Scientist: The target is a bacterial BrnT family toxin: MKFEWDENKAQSNLEKHKISFELAKELFKEPTVLSFQDNRFEYGEIREVAIGELYGVCLYVVFTLRGNIIRIISARKASVKERKAYYEYFKRTANRNSEENEGRGN

The starting nanobody, numbered sequentially along its chain, is: QLQLQESGPGLVKPSETLSLTCTVSGGSVVSVFLHLGWIRQPPGKGLEWIGDIYNGRNPLYNPSLENRVTISVDTSKNQFSLKLSSVTAADTAVYYCARLRLTIGLERIIDVRGQGTLVTVSS

A model of the two together, with the target as the first chain:
Amino acid sequence: MKFEWDENKAQSNLEKHKISFELAKELFKEPTVLSFQDNRFEYGEIREVAIGELYGVCLYVVFTLRGNIIRIISARKASVKERKAYYEYFKRTANRNSEENEGRGN
Amino acid sequence: QLQLQESGPGLVKPSETLSLTCTVSGGSVVSVFLHLGWIRQPPGKGLEWIGDIYNGRNPLYNPSLENRVTISVDTSKNQFSLKLSSVTAADTAVYYCARLRLTIGLERIIDVRGQGTLVTVSS
Repeated sequence: MKFEWDENKAQSNLEKHKISFELAKELFKEPTVLSFQDNRFEYGEIREVAIGELYGVCLYVVFTLRGNIIRIISARKASVKERKAYYEYFKRTANRNSEENEGRGN
Repeated sequence: QLQLQESGPGLVKPSETLSLTCTVSGGSVVSVFLHLGWIRQPPGKGLEWIGDIYNGRNPLYNPSLENRVTISVDTSKNQFSLKLSSVTAADTAVYYCARLRLTIGLERIIDVRGQGTLVTVSS
């Protein structure tokens, strides 16, 4: 698995989000990383999002596939909603206990 | 470009196990971001998701079938398989193996599928 990125984008991403693209690259080695597809044809390239946990932090990494190369576009911490989607995938069927008001406030 | 082809018996007796194999070409059966799964269409009905496996592990199954279904991977043959035990006539359907994609809402979208194989459960 090979990676590329624009170095100016990597620097601005680090300043803005405090996440390096070197760190984001490590996420793709985690066996629990998930990809989600969003709006791929509007960008001229297929864009995907990788969500996963690394060092206790849930990351949200925007990327494209260029043949066998992953191009990292941006990286940040996942929002609450994005973290919920990630963790919900790894829960089997909705736990009937969540319907019993576990105090989530939903 | 990933290609999928189903194989297996087209006729299965009631109470026996339905067993199908999907041969994968144009890519590995195990890869990061790879959801491979089985769907079926009973006669006159819509598509039903049976289950899938992510990155060659972590199988998830349709709750209505989960006690009878097993999905497994054979990396040496670049194949993945479906076993559905204790079949009845209600399991008669066209079976497809597929590459699936996941939405943020956890819905499965069929990205690539095989041509399908009819499996009839009959005495």

Colleague: All structures and binding effects here are computed predictions, not measurements.

Scientist: The binder's L60, in CDR2, rests against target Y89 and R92. If L60V were made, would binding suffer?

Colleague: No, it is predicted to hold steady, and the start remains the running best. Valine only grazes target Y89, T93 and R96, so leucine's closer packing seems to add little here.

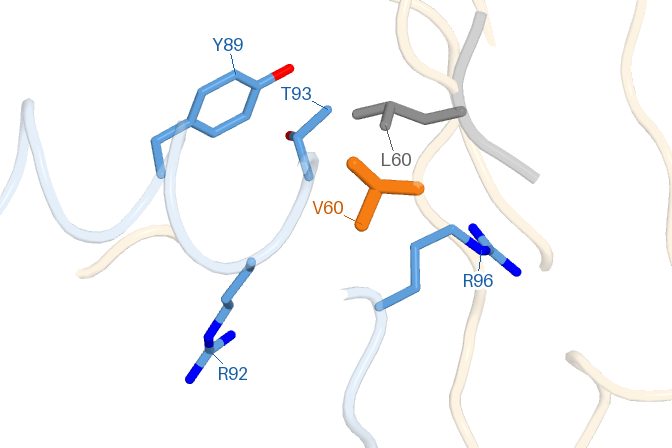
L60V, with the old side chain gray, the new one orange, and target Y89, R92, T93 and R96 blue. Throughout, dashed lines are the polar contacts of just the one model drawn; some don't hold up in repeat predictions, and the text doesn't count them.

Scientist: In CDR3, L106 touches target F36, E88 and Y89. How does L106G look for binding?

Colleague: Poor; predicted binding deteriorates. There is no reliable pose to inspect, but removing the side chain probably leaves the target's aromatic rings less covered.

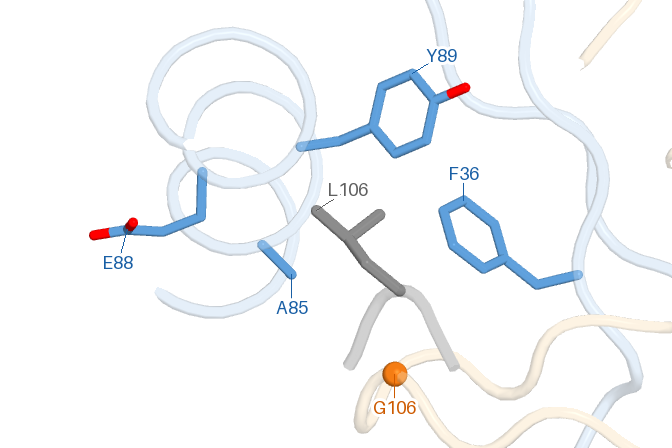
L106G beside target F36, A85, E88 and Y89.

Scientist: CDR3's L102 lies against target F36 and Y89 and shares a backbone hydrogen bond with Q37. Would L102R outcompete the running best?

Colleague: No, it is predicted to lose badly. Its placement is uncertain, but a long, charged side chain plausibly suits this aromatic patch poorly.

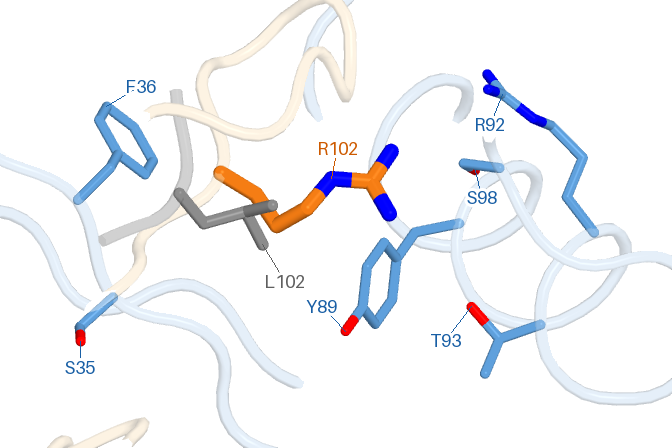
L102R near target S35, F36, Y89 and R92.

Scientist: Returning to binder L106, on target F36, E88 and Y89, how does L106T stack up against the running best?

Colleague: Behind it in predicted binding. The model settles on no clear pose; threonine may be too short and polar to replace leucine.

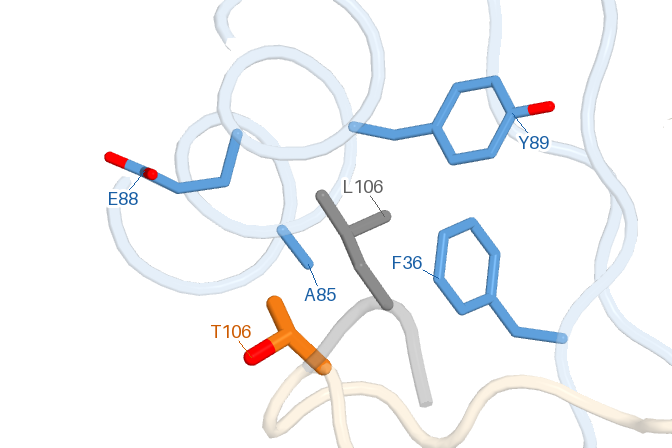
L106T beside target F36, A85, E88 and Y89.

Scientist: CDR3's R101 touches and hydrogen-bonds to target Q37, and forms a salt bridge with E48. Which binds more tightly, R101S or the running best?

Colleague: Neither; they are predicted to be equivalent, so arginine stays. Serine keeps the Q37 contacts without the salt bridge. The pose shifts, and binder F33 trades target S35 for L65 and I70, which may compensate.

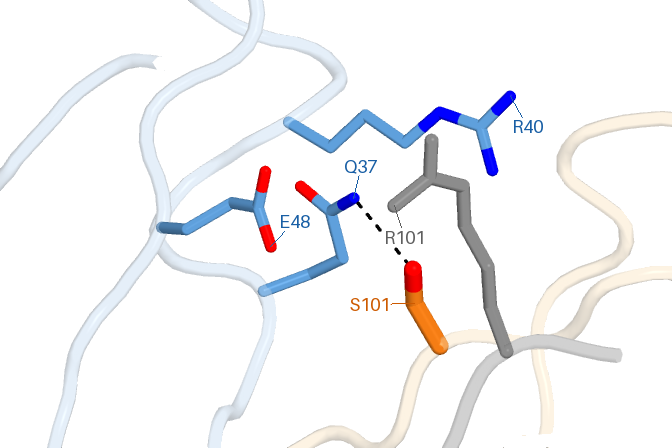
R101S with target Q37, R40 and E48.

Scientist: If L102D replaced the binder leucine that meets target F36, Q37 and Y89, would binding suffer?

Colleague: Yes, severely, in the prediction. No dependable pose emerges. Since both charges fare badly here, the cost of shielding a charge from water is a likely cause.

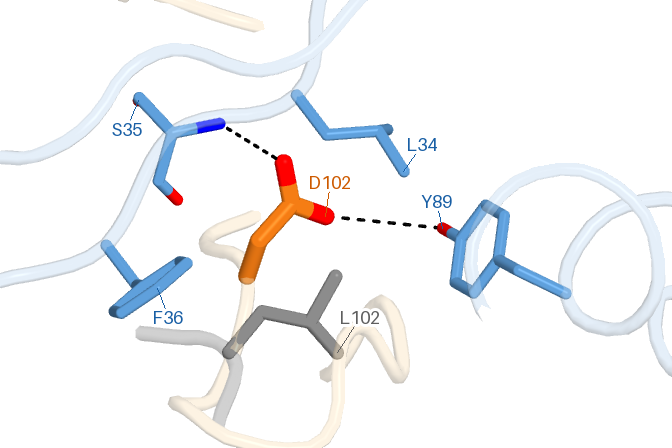
L102D with target L34, S35, F36 and Y89.

Scientist: CDR3's T103 only brushes target F36. How does T103I look for binding?

Colleague: Poor; modelled binding weakens. The variant cannot be placed reliably, and threonine's faint contact doesn't explain the loss.

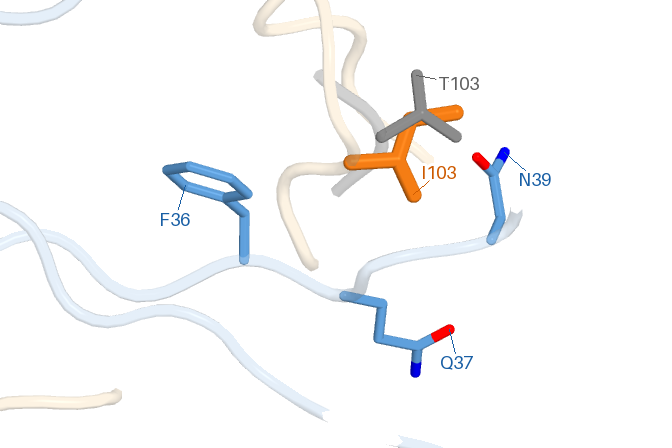
T103I near target F36, Q37 and N39.

Scientist: CDR2's N58 has no lasting contact with the target. Would N58Y outcompete the running best?

Colleague: Yes, it is predicted to, and it becomes the running best. Tyrosine reaches target T32, F90 and T93, probably covering surface that asparagine leaves unused. Binder Y54 also gains target F90, binder L60 gains T93, and binder N55 hydrogen-bonds to the target's P31 backbone. Meanwhile, binder V32, I104 and L106 lose target M1, A85 and E88, respectively.

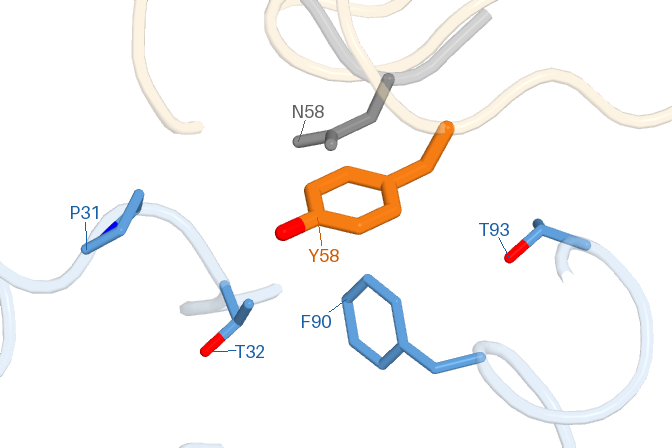
N58Y with target P31, T32, F90 and T93.

Scientist: Binder L102 now touches target F36 and keeps its backbone bond to Q37. How does L102I stack up against the running best?

Colleague: Behind it on computed binding. Isoleucine keeps both contacts, but binder I104 loses its own backbone bond to target Q37. Branching closer to the backbone may disturb the loop's fit.

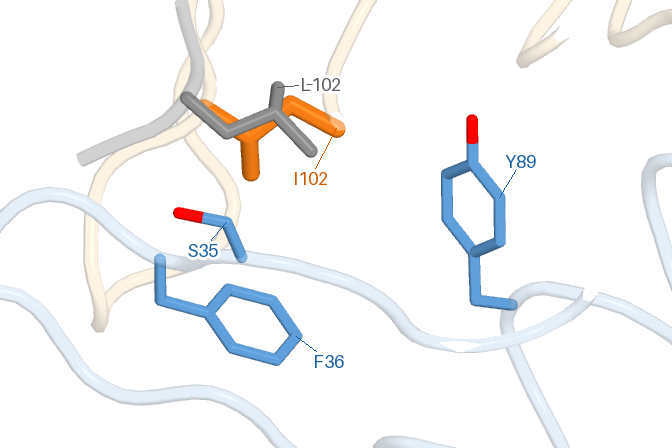
L102I beside target S35, F36 and Y89.

Scientist: L102N changes that same leucine, at target F36 and Q37. Which binds more tightly, this variant or the running best?

Colleague: The running best is predicted to. The binder shifts, with asparagine touching target L34 and hydrogen-bonding to the S35 backbone instead. That apparently cannot replace leucine's nonpolar packing.

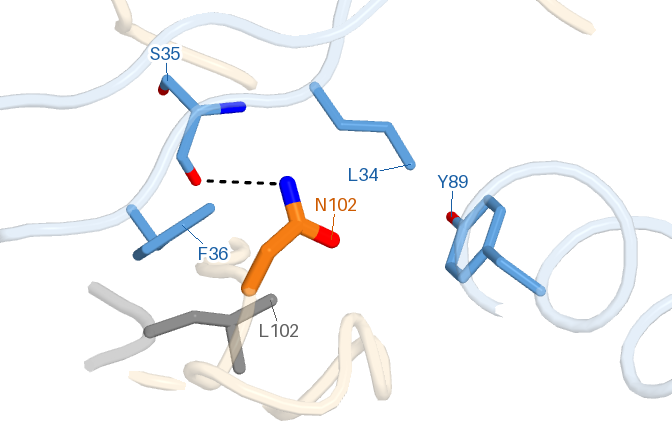
L102N with target L34, S35, F36 and Y89.

Scientist: CDR1's V32 currently rests on target V33. If V32I were made, would binding suffer?

Colleague: No, predicted binding actually improves, and the substitution is carried forward. Isoleucine keeps target V33 and adds M1 and F28, so its extra carbon seems to reach further into a hydrophobic patch.

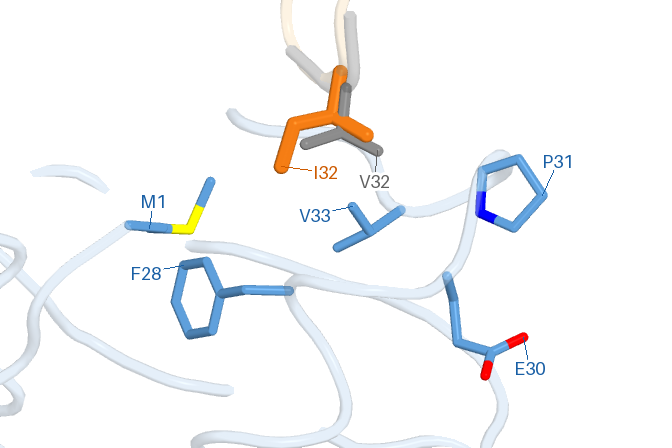
V32I near target M1, F28 and V33.

Scientist: CDR2's P59 makes only glancing contact with target T93. How does P59T look for binding?

Colleague: Poor; binding is expected to deteriorate. Threonine skims target R92 and T93. Binder L102 gains target Y89, but binder Y61 and V69 lose target R96, and binder I104 loses its backbone bond to Q37. Proline's rigidity may help position its neighbours.

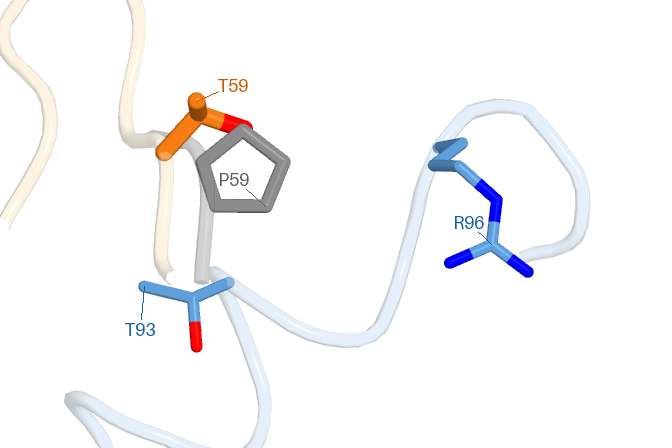
P59T beside target T93 and R96.

Scientist: Binder L106 now packs against just target F36. Would L106F outcompete the running best?

Colleague: Yes, according to the prediction, so it joins N58Y and V32I. Phenylalanine spans target F36, A85 and Y89. Its broad ring apparently outweighs the loss of the binder's Y61 and V69 contacts with target R96, and of its I104 backbone bond to Q37. That fits the losses with smaller glycine and threonine.

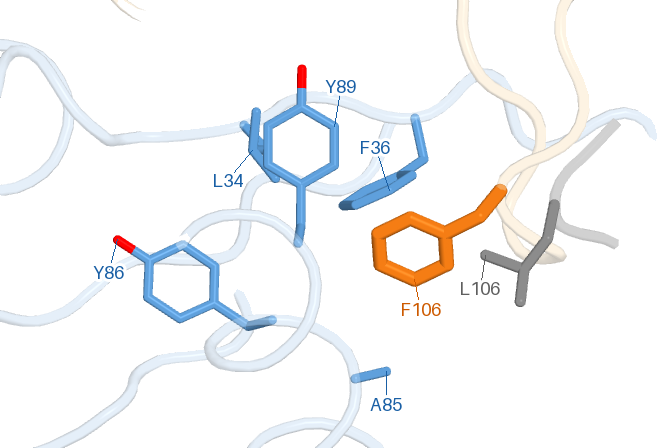
L106F with target F36, A85, Y86 and Y89.

Scientist: In this background, binder L102 still meets target F36 and Q37. How does L102N stack up now?

Colleague: Behind the running best again in predicted binding. Asparagine keeps both contacts and bonds to the target's S35 backbone. Binder F33, T103 and I104 gain contacts too, but binder F106 loses target Y89. A polar amide probably suits these aromatic surroundings less well, despite the added contacts.

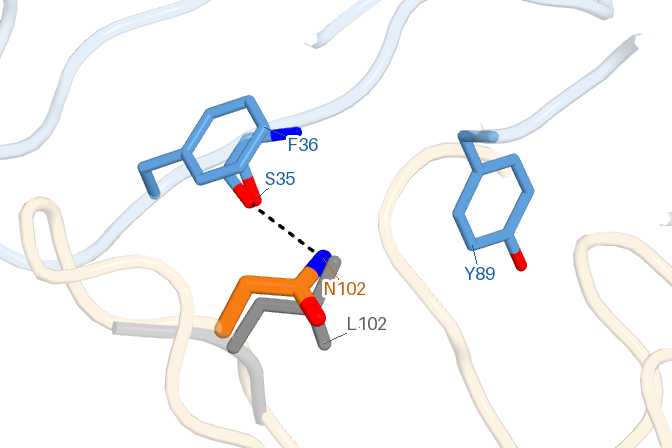
L102N beside target S35, F36 and Y89.

Scientist: CDR2's Y54 lies across target T32, V33, L34 and F90, and hydrogen-bonds to the V33 backbone. Which binds more tightly, Y54I or the running best?

Colleague: The running best, by a wide predicted margin. Isoleucine retains only target L34 and F90, and the pose shifts, rearranging nearby contacts. Tyrosine's reach and hydrogen bond may both matter, though this trial cannot separate them.

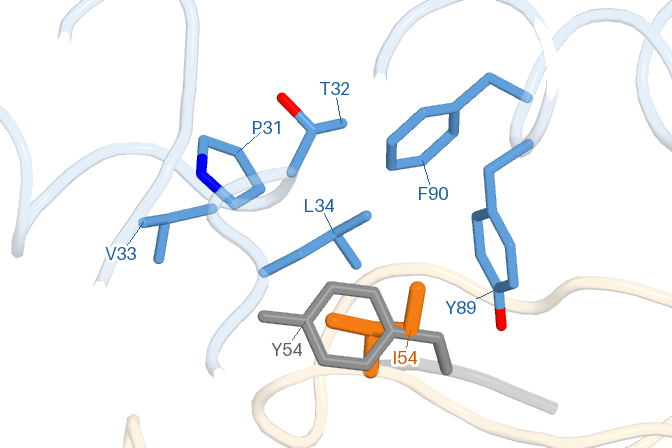
Y54I with target T32, V33, L34 and F90.

Scientist: Next door, binder N55 hydrogen-bonds to the target's P31 backbone. If N55V were made, would binding suffer?

Colleague: Yes, predicted binding falls sharply. Valine's side chain cannot make that bond and finds no stable contact. The binder moves: its L102 gains target Y89, but its H35 loses a hydrogen bond to Y89 and its Y54 leaves target T32. Asparagine likely anchors the loop.

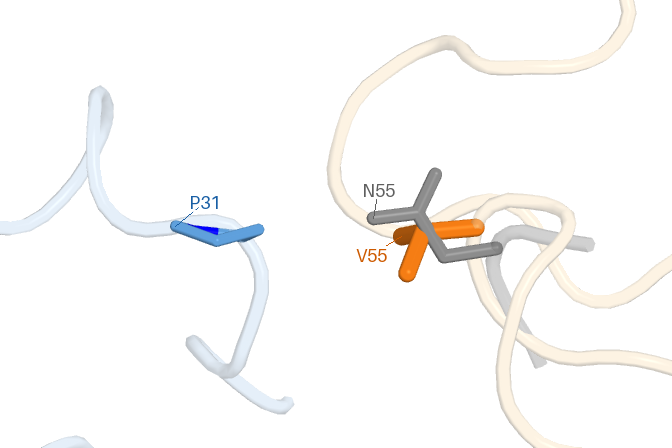
N55V beside target P31.

Scientist: Binder Y58 sits against target T32, F90 and T93. How does Y58F look for binding?

Colleague: Unremarkable, with predicted binding about unchanged, so tyrosine stays. Phenylalanine keeps the same partners, suggesting that the ring matters more than the hydroxyl.

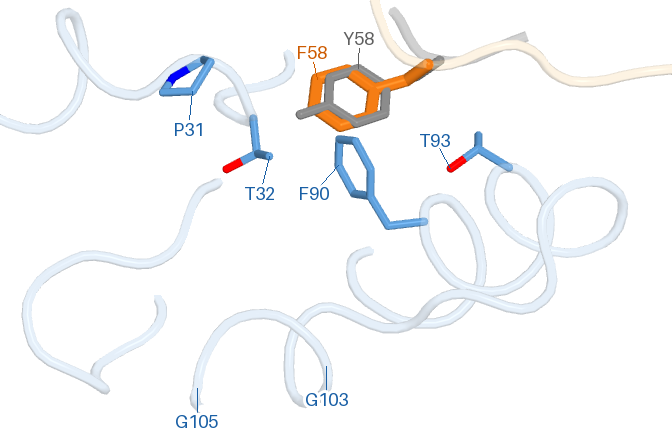
Y58F with target P31, T32, F90 and T93.

Scientist: CDR2's Y61 lightly touches target R92. Would Y61R outcompete the running best?

Colleague: Plausibly not; they are predicted to be evenly matched, and tyrosine is kept. Arginine makes a backbone hydrogen bond to target R92 and lies against R96, where repulsion between positive charges may cancel the gain.

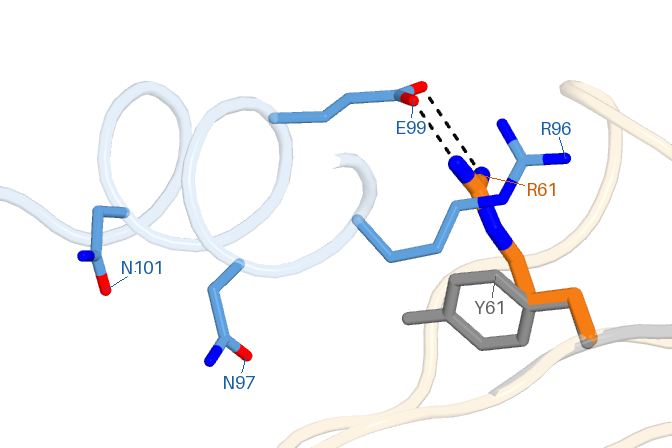
Y61R near target R96, N97 and E99.

Scientist: Which design is best overall?

Colleague: The one carrying V32I, N58Y and L106F. It is predicted to bind far better than the start, with a confidently modelled interface.

Its sequence is: QLQLQESGPGLVKPSETLSLTCTVSGGSVVSIFLHLGWIRQPPGKGLEWIGDIYNGRYPLYNPSLENRVTISVDTSKNQFSLKLSSVTAADTAVYYCARLRLTIGFERIIDVRGQGTLVTVSS

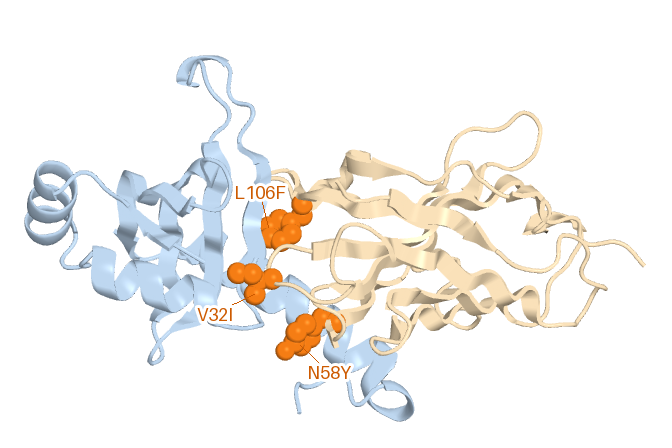
The final complex, with the target pale blue, the binder pale orange and the changed side chains as orange spheres.

Scientist: What does this target want from a binder?

Colleague: The predictions favor well-fitted hydrophobic side chains in each binding loop. In CDR1, I32 and F33 cover the patch around target M1, F28 and V33. In CDR2, an aromatic ring at 58 covers target T32, F90 and T93, while binder Y54 and N55 hydrogen-bond to the target's backbone. In CDR3, leucine at 102 sits on target F36, and phenylalanine at 106 extends from there to A85 and Y89.

They disfavor charge at binder position 102 and, less strongly, asparagine or isoleucine there. They also argue against small residues at 106, aliphatic replacements at 54 and 55, and the substitutions P59T and T103I. Binder positions 60, 61 and 101 appear more forgiving, at least of the substitutions tried.